Interviewer: How does a nanobody grip a site where acidic side chains, which water solvates well, sit beside exposed backbone and small hydrophobic groups? The target is the type IV secretion protein DotH.

Its sequence: MIRDYRRRVDESQKAAAMPPSGFRARPISDSVRMSLKSNQALQTLYTTPNTVSVMAFYDRTGKAWPIASFVVGRADSFQVYALQEGSNQIAVTPLVTHGYSNLIISLVEEDRPIVINLETSDTKTHFRRDITVEGYGPNAAVSPTEVSVKEPPSNGTMMAFAQGADLPRSAIKLRTSDSNVEAWLLDGAYYLRTSDTYTSPSPQAMLTGPGGVHAVKIKPSPVVLISRNGTISRVRISQ

The starting nanobody: DVQLQASGGGSVQAGGSLRLSCVASQNILDFNSMGWYRQVPGSQRERVALIGQLFTKYAGSVEGRFTISRDNAKNSIYLQMNNLKPEDSAVYYCRAKFGGEYWGQGTQVTVSS

Designer: Polar groups that give up water need new partners, and hydrophobic ones need a close fit. Every structure and outcome here comes from a computed prediction, not a measurement. Numbering runs sequentially along each chain rather than by an antibody scheme.

Interviewer: The nanobody's Phe55, in CDR2, rests against DotH's Val108. Does Phe55→Tyr weaken or strengthen binding?

Designer: It weakens predicted binding, so the start remains our reference, the best design so far. No reliable pose emerges to explain why the hydroxyl hurts in this setting.

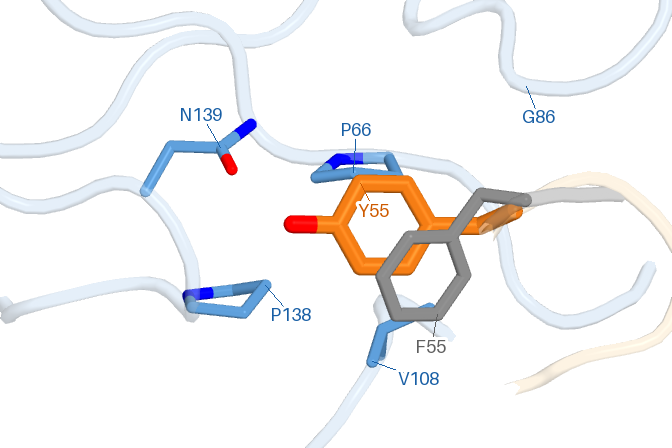
Phe55→Tyr overlaid on the reference pose near DotH's Pro66 and Val108, with the old side chain gray, the new orange and target residues blue. Here and below, any dashes link polar atoms that lie close in one sampled model; the text goes by what most predictions agree on, which may be fewer bonds.

Interviewer: In CDR3, Gly99's backbone hydrogen-bonds to DotH's Asp111. What is the net effect of Gly99→Tyr?

Designer: A predicted loss in binding. The placement is uncertain, but the loop may need glycine's flexibility.

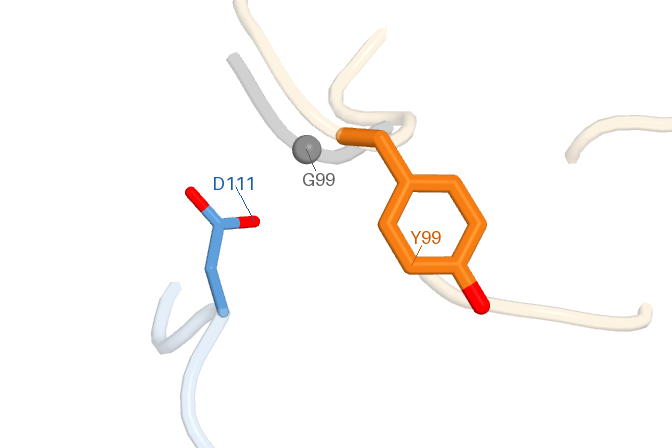
Gly99→Tyr overlaid on the reference pose beside DotH's Asp111.

Interviewer: Asn32, in CDR1, hydrogen-bonds to DotH's backbone at Leu107, Glu109 and Glu110 and, like Phe55, touches its Val108. Would Asn32→Leu with Phe55→Met make the complex more or less stable?

Designer: Less stable in the model, with no dependable pose. Leucine's side chain cannot hydrogen-bond, though either mutation could be responsible.

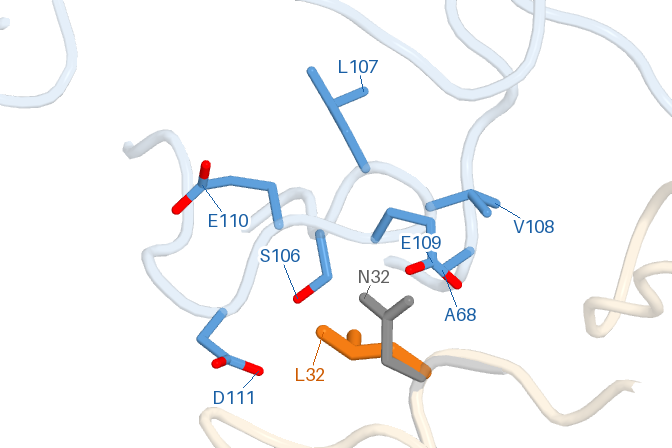
Asn32→Leu overlaid on the reference pose near DotH's Leu107, Glu109 and Glu110.

Interviewer: CDR2's Leu50 and CDR3's Lys97 both touch DotH's Glu109, and the lysine forms a salt bridge with its Asp111. Does Leu50→Arg with Lys97→Tyr loosen or tighten binding?

Designer: It is predicted to loosen it. The new contacts are unclear, but arginine may not compensate for the charge removed at 97.

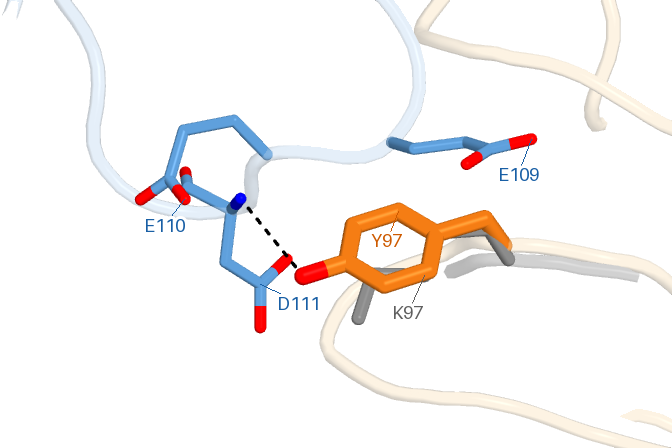
Lys97→Tyr with DotH's Glu109, Glu110 and Asp111.

Interviewer: At those same positions, what does Leu50→Asp with Lys97→Thr do overall?

Designer: It brings a large loss in computed binding, without a trustworthy pose. Adding an acid while removing a base plausibly sets up repulsion from this acidic loop.

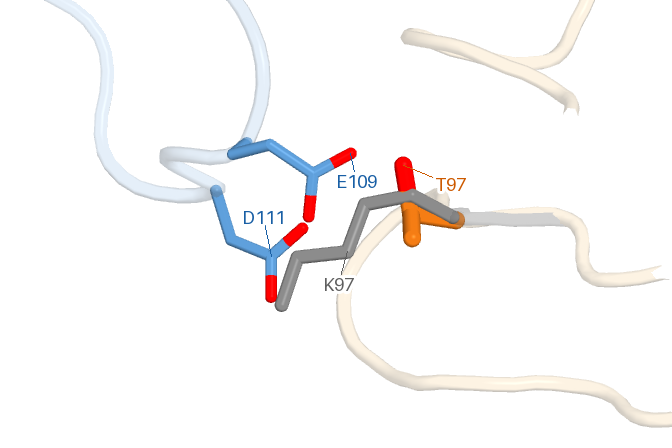
Lys97→Thr overlaid on the reference pose near DotH's Glu109 and Asp111.

Interviewer: Beside the backbone-binding Asn32, Ser33 hydrogen-bonds to DotH's Glu109. How stable would the complex be with Asn32→Trp and Ser33→Arg?

Designer: Less stable, by prediction. The geometry is unresolved, but these bulky residues may not fit where small polar ones do.

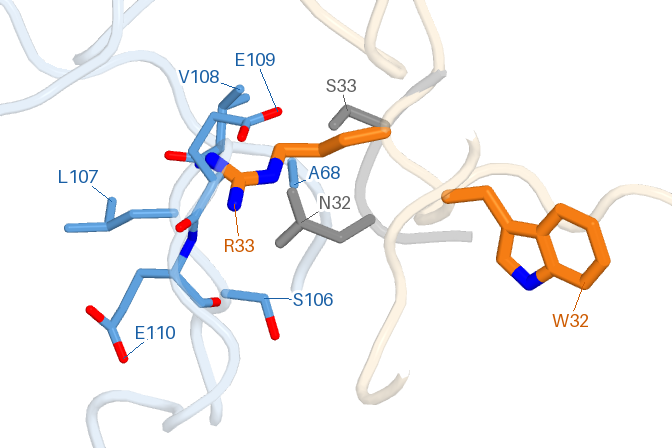
Asn32→Trp and Ser33→Arg overlaid on the reference pose near DotH's Val108 and Glu109.

Interviewer: CDR3's Arg95 forms a salt bridge with DotH's Glu109. Does Arg95→Thr strengthen or weaken binding?

Designer: It greatly weakens predicted binding, leaving no convincing pose. Threonine is short and neutral, so the missing salt bridge is the likely cause.

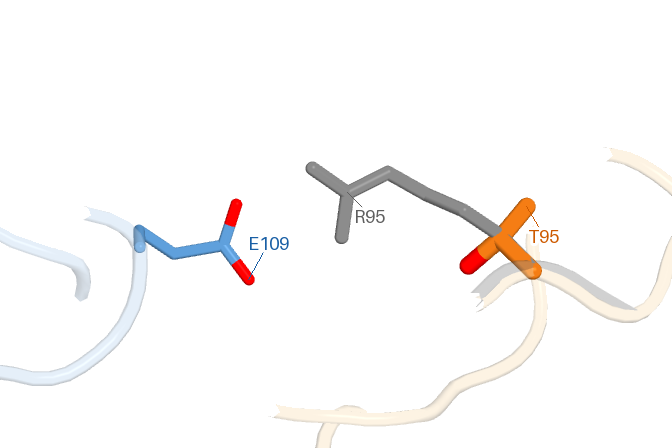
Arg95→Thr overlaid on the reference pose beside DotH's Glu109.

Interviewer: CDR2's Gly52 has no consistent contact, and CDR3's Phe98 only grazes DotH's Asp111. What is the net effect of Gly52→Ala with Phe98→Tyr?

Designer: A gain in predicted binding, so this becomes the reference. Ala52 brushes DotH's Val108, Tyr98 still grazes Asp111, and the nanobody's Lys57 now meets DotH's Pro138. Alanine may steady CDR2, but neither mutation can be credited alone.

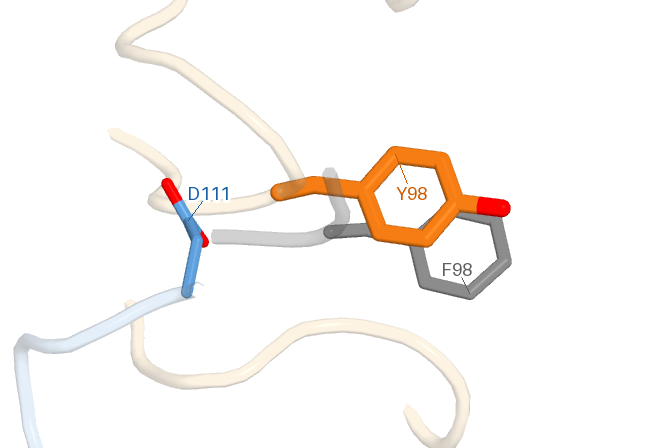
Phe98→Tyr beside DotH's Asp111.

Interviewer: In CDR2, Leu54 shares a backbone hydrogen bond with DotH's Gly86, while Phe55 now lies against its Pro66, Val108 and Pro138. Would Leu54→Arg with Phe55→Val raise or lower stability?

Designer: Lower it, in the model. The nanobody shifts, with Arg54 against DotH's Glu85, Val55 against its Pro66 and Gly86, and Lys57 leaving Pro138. Valine may be too small to replace the ring, though arginine could also contribute.

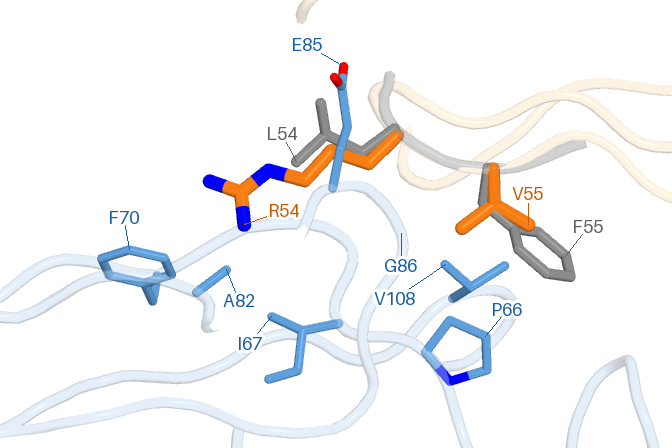
Leu54→Arg and Phe55→Val near DotH's Pro66, Glu85 and Gly86, with the reference overlaid on the new pose.

Interviewer: Tyr98 only skims DotH's Asp111. Does Tyr98→Trp weaken or strengthen binding?

Designer: Neither; predicted binding is about steady, and the reference keeps tyrosine. The pose moves, but tryptophan's contact is just as slight, perhaps explaining the tolerance.

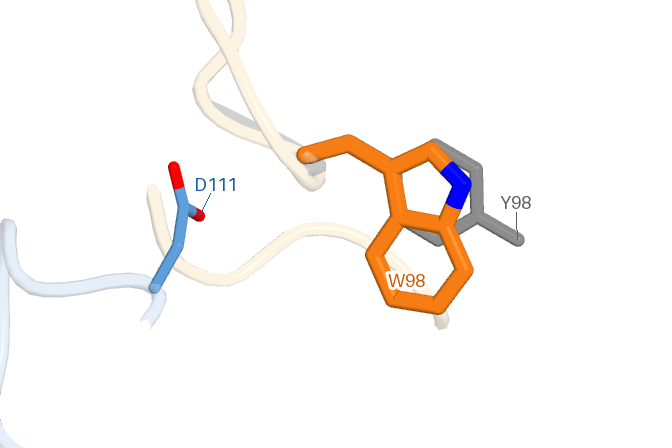
Tyr98→Trp beside DotH's Asp111, with the reference overlaid on the new pose.

Interviewer: Asn32 and Leu54 both hydrogen-bond to DotH's backbone. What comes of Asn32→Arg with Leu54→Ser?

Designer: A large predicted loss in binding, with no settled pose. Replacing Asn32 again accompanies a loss, suggesting its compact amide matters, although no trial isolates it.

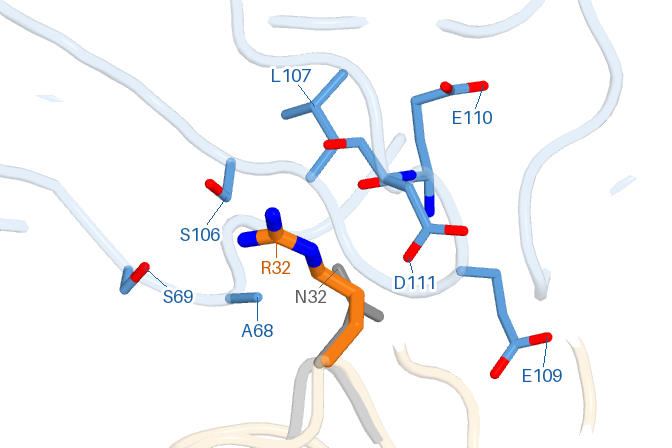
Asn32→Arg overlaid on the reference pose near DotH's Leu107, Glu109 and Glu110.

Interviewer: Ser33 hydrogen-bonds to DotH's Glu109, and Lys97 pairs with its Asp111. Would Ser33→Thr with Lys97→Arg leave the complex more or less stable?

Designer: More stable, by prediction, and both carry forward. Thr33 keeps the hydrogen bond and touches DotH's Val108, while Arg97 bridges Glu109 and Asp111. The pose shifts, bringing Ala52 against DotH's Ala68, while the nanobody's Gln53 pairs backbones with Ala68 and touches Ser69. Its Arg47 and Lys57 release DotH's Pro138. The added methyl, the broader charged group, or both may help.

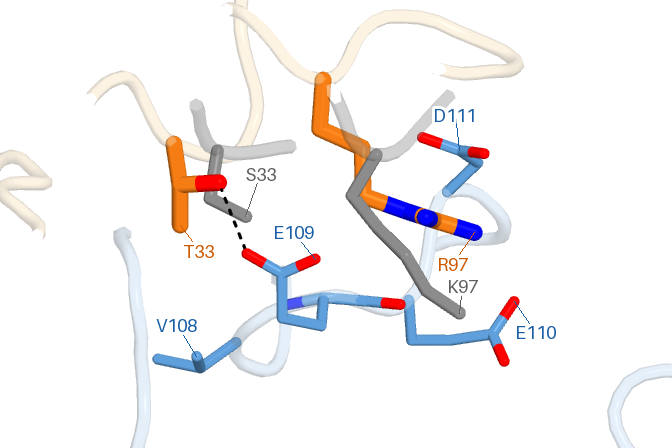
Ser33→Thr and Lys97→Arg with DotH's Val108, Glu109 and Asp111.

Interviewer: At those new contacts with DotH's Ala68 and Ser69, does Ala52→Phe with Gln53→Leu tighten or loosen binding?

Designer: It loosens modelled binding sharply. No clear pose results, but a ring at 52 might crowd the paired backbones apart.

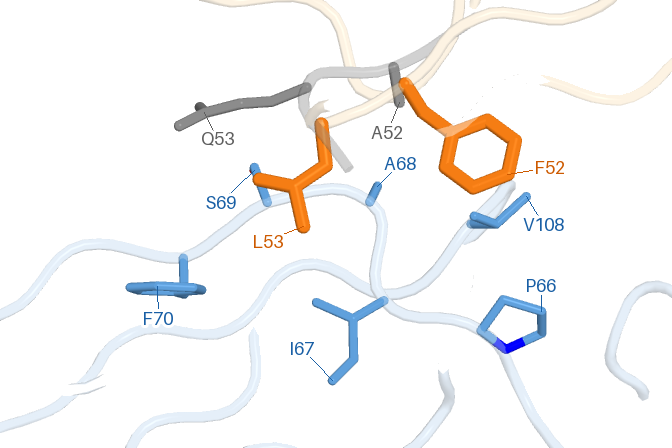
Ala52→Phe and Gln53→Leu overlaid on the reference pose near DotH's Ala68 and Ser69.

Interviewer: Leu54 now lies along DotH's Ile67 through Phe70, with backbone bonds to its Ala68 and Gly86. What is the net effect of Leu54→Arg alone?

Designer: A large loss in predicted binding. In a shifted pose, Arg54 retains only Phe70 and Gly86, Gln53 loses its backbone bond, and Thr33 switches to Glu109's backbone. This patch probably prefers a hydrophobic side chain.

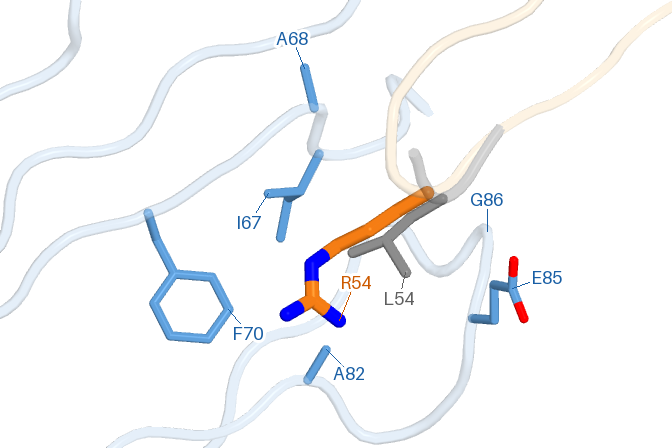
Leu54→Arg near DotH's Ala68, Phe70 and Gly86, with the reference overlaid on the new pose.

Interviewer: Phe55 currently contacts DotH's Pro66 and Val108. Would Phe55→Tyr make this complex more or less stable?

Designer: More stable in the model, making it the reference. The ring keeps both contacts, the pose adjusts, and neighbouring Thr56 gains a hydrogen bond to DotH's Glu85. The same mutation hurts the starting design, so its value apparently depends on the surrounding residues.

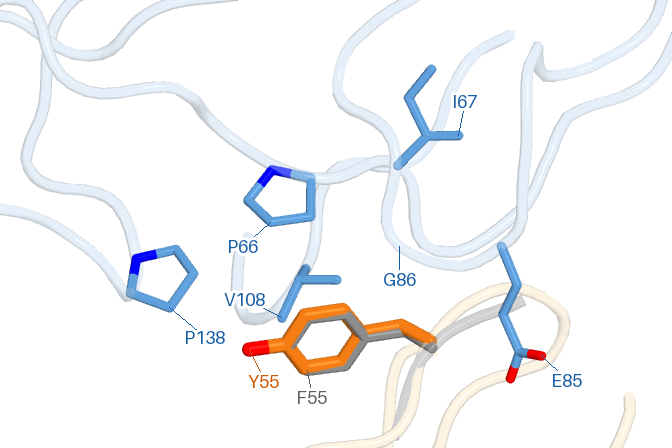
Phe55→Tyr near DotH's Pro66, Glu85 and Val108, with the previous reference overlaid on the new pose.

Interviewer: With Leu54 along DotH's Ala68 to Phe70 and Thr56 bonded to its Glu85, does Leu54→Gln with Thr56→Asp weaken or strengthen binding?

Designer: It weakens computed binding greatly. As the pose shifts, Gln54 keeps its backbone bonds but loses Ser69, and Asp56 sits near Glu85. Charge repulsion and poorer packing probably outweigh a bond gained between Lys57 and DotH's Asn139.

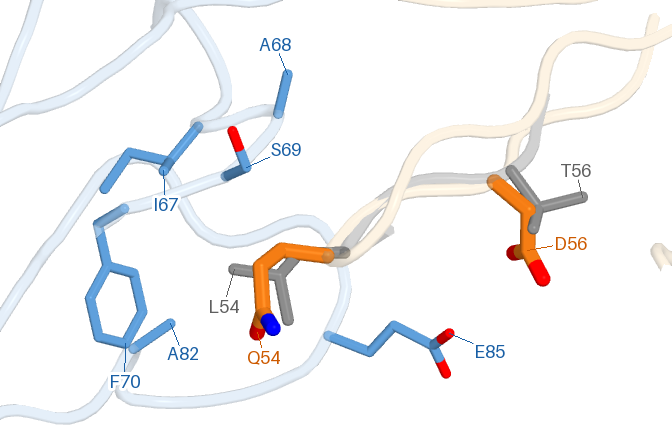
Leu54→Gln and Thr56→Asp with DotH's Ser69, Phe70 and Glu85.

Interviewer: Ala52 rests on DotH's Ala68, and Tyr98 hardly reaches its Asp111. What is the net effect of reverting both, Ala52→Gly and Tyr98→Phe?

Designer: A large predicted loss in binding. The pose moves and Asn32 picks up DotH's Val108, but Gly52 has no lasting contact and Phe98 remains peripheral. That points toward alanine's methyl mattering, without proving it.

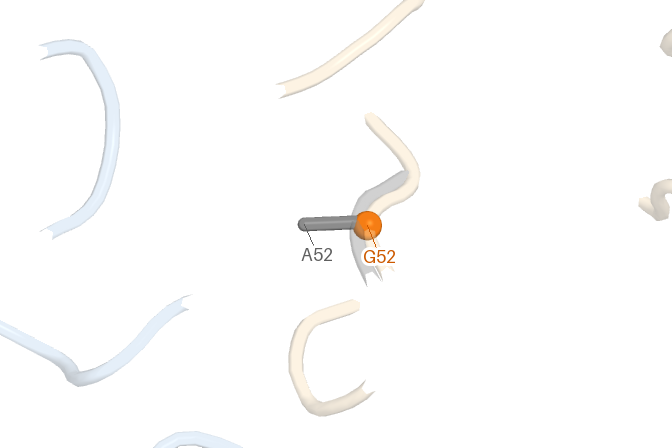
Ala52→Gly with the reference overlaid on the new pose and no DotH residue close enough to draw.

Interviewer: Which design comes out best?

Designer: The one carrying Ser33→Thr, Gly52→Ala, Phe55→Tyr, Lys97→Arg and Phe98→Tyr. It is predicted to bind far better than the start, with a confidently modelled interface.

Its sequence: DVQLQASGGGSVQAGGSLRLSCVASQNILDFNTMGWYRQVPGSQRERVALIAQLYTKYAGSVEGRFTISRDNAKNSIYLQMNNLKPEDSAVYYCRARYGGEYWGQGTQVTVSS

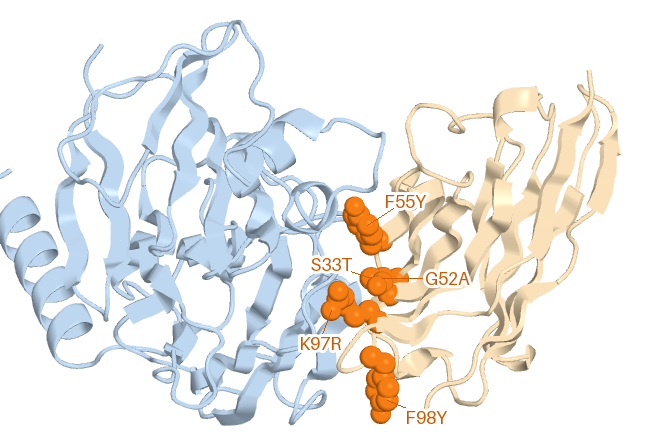
The final complex, with DotH pale blue, the nanobody pale orange and side chains that differ from the start as orange spheres.

Interviewer: What does DotH want from a binder?

Designer: The predictions favor arginines at nanobody positions 95 and 97 facing DotH's acidic Glu109 and Asp111. Around them, they favor compact hydrogen-bonding residues, Asn32 and Thr33, and glycines at 99 and 100 offering their backbones to Asp111.

In CDR2, they favor a small alanine at 52, backbone pairing through 53 and 54, a hydrophobic leucine at 54, an aromatic ring at 55 and a neutral hydrogen-bond donor at 56. They count against designs that add bulk at 32, 52 or 99, put polar side chains at 54, remove CDR3's positive charges, or place acids opposite DotH's own.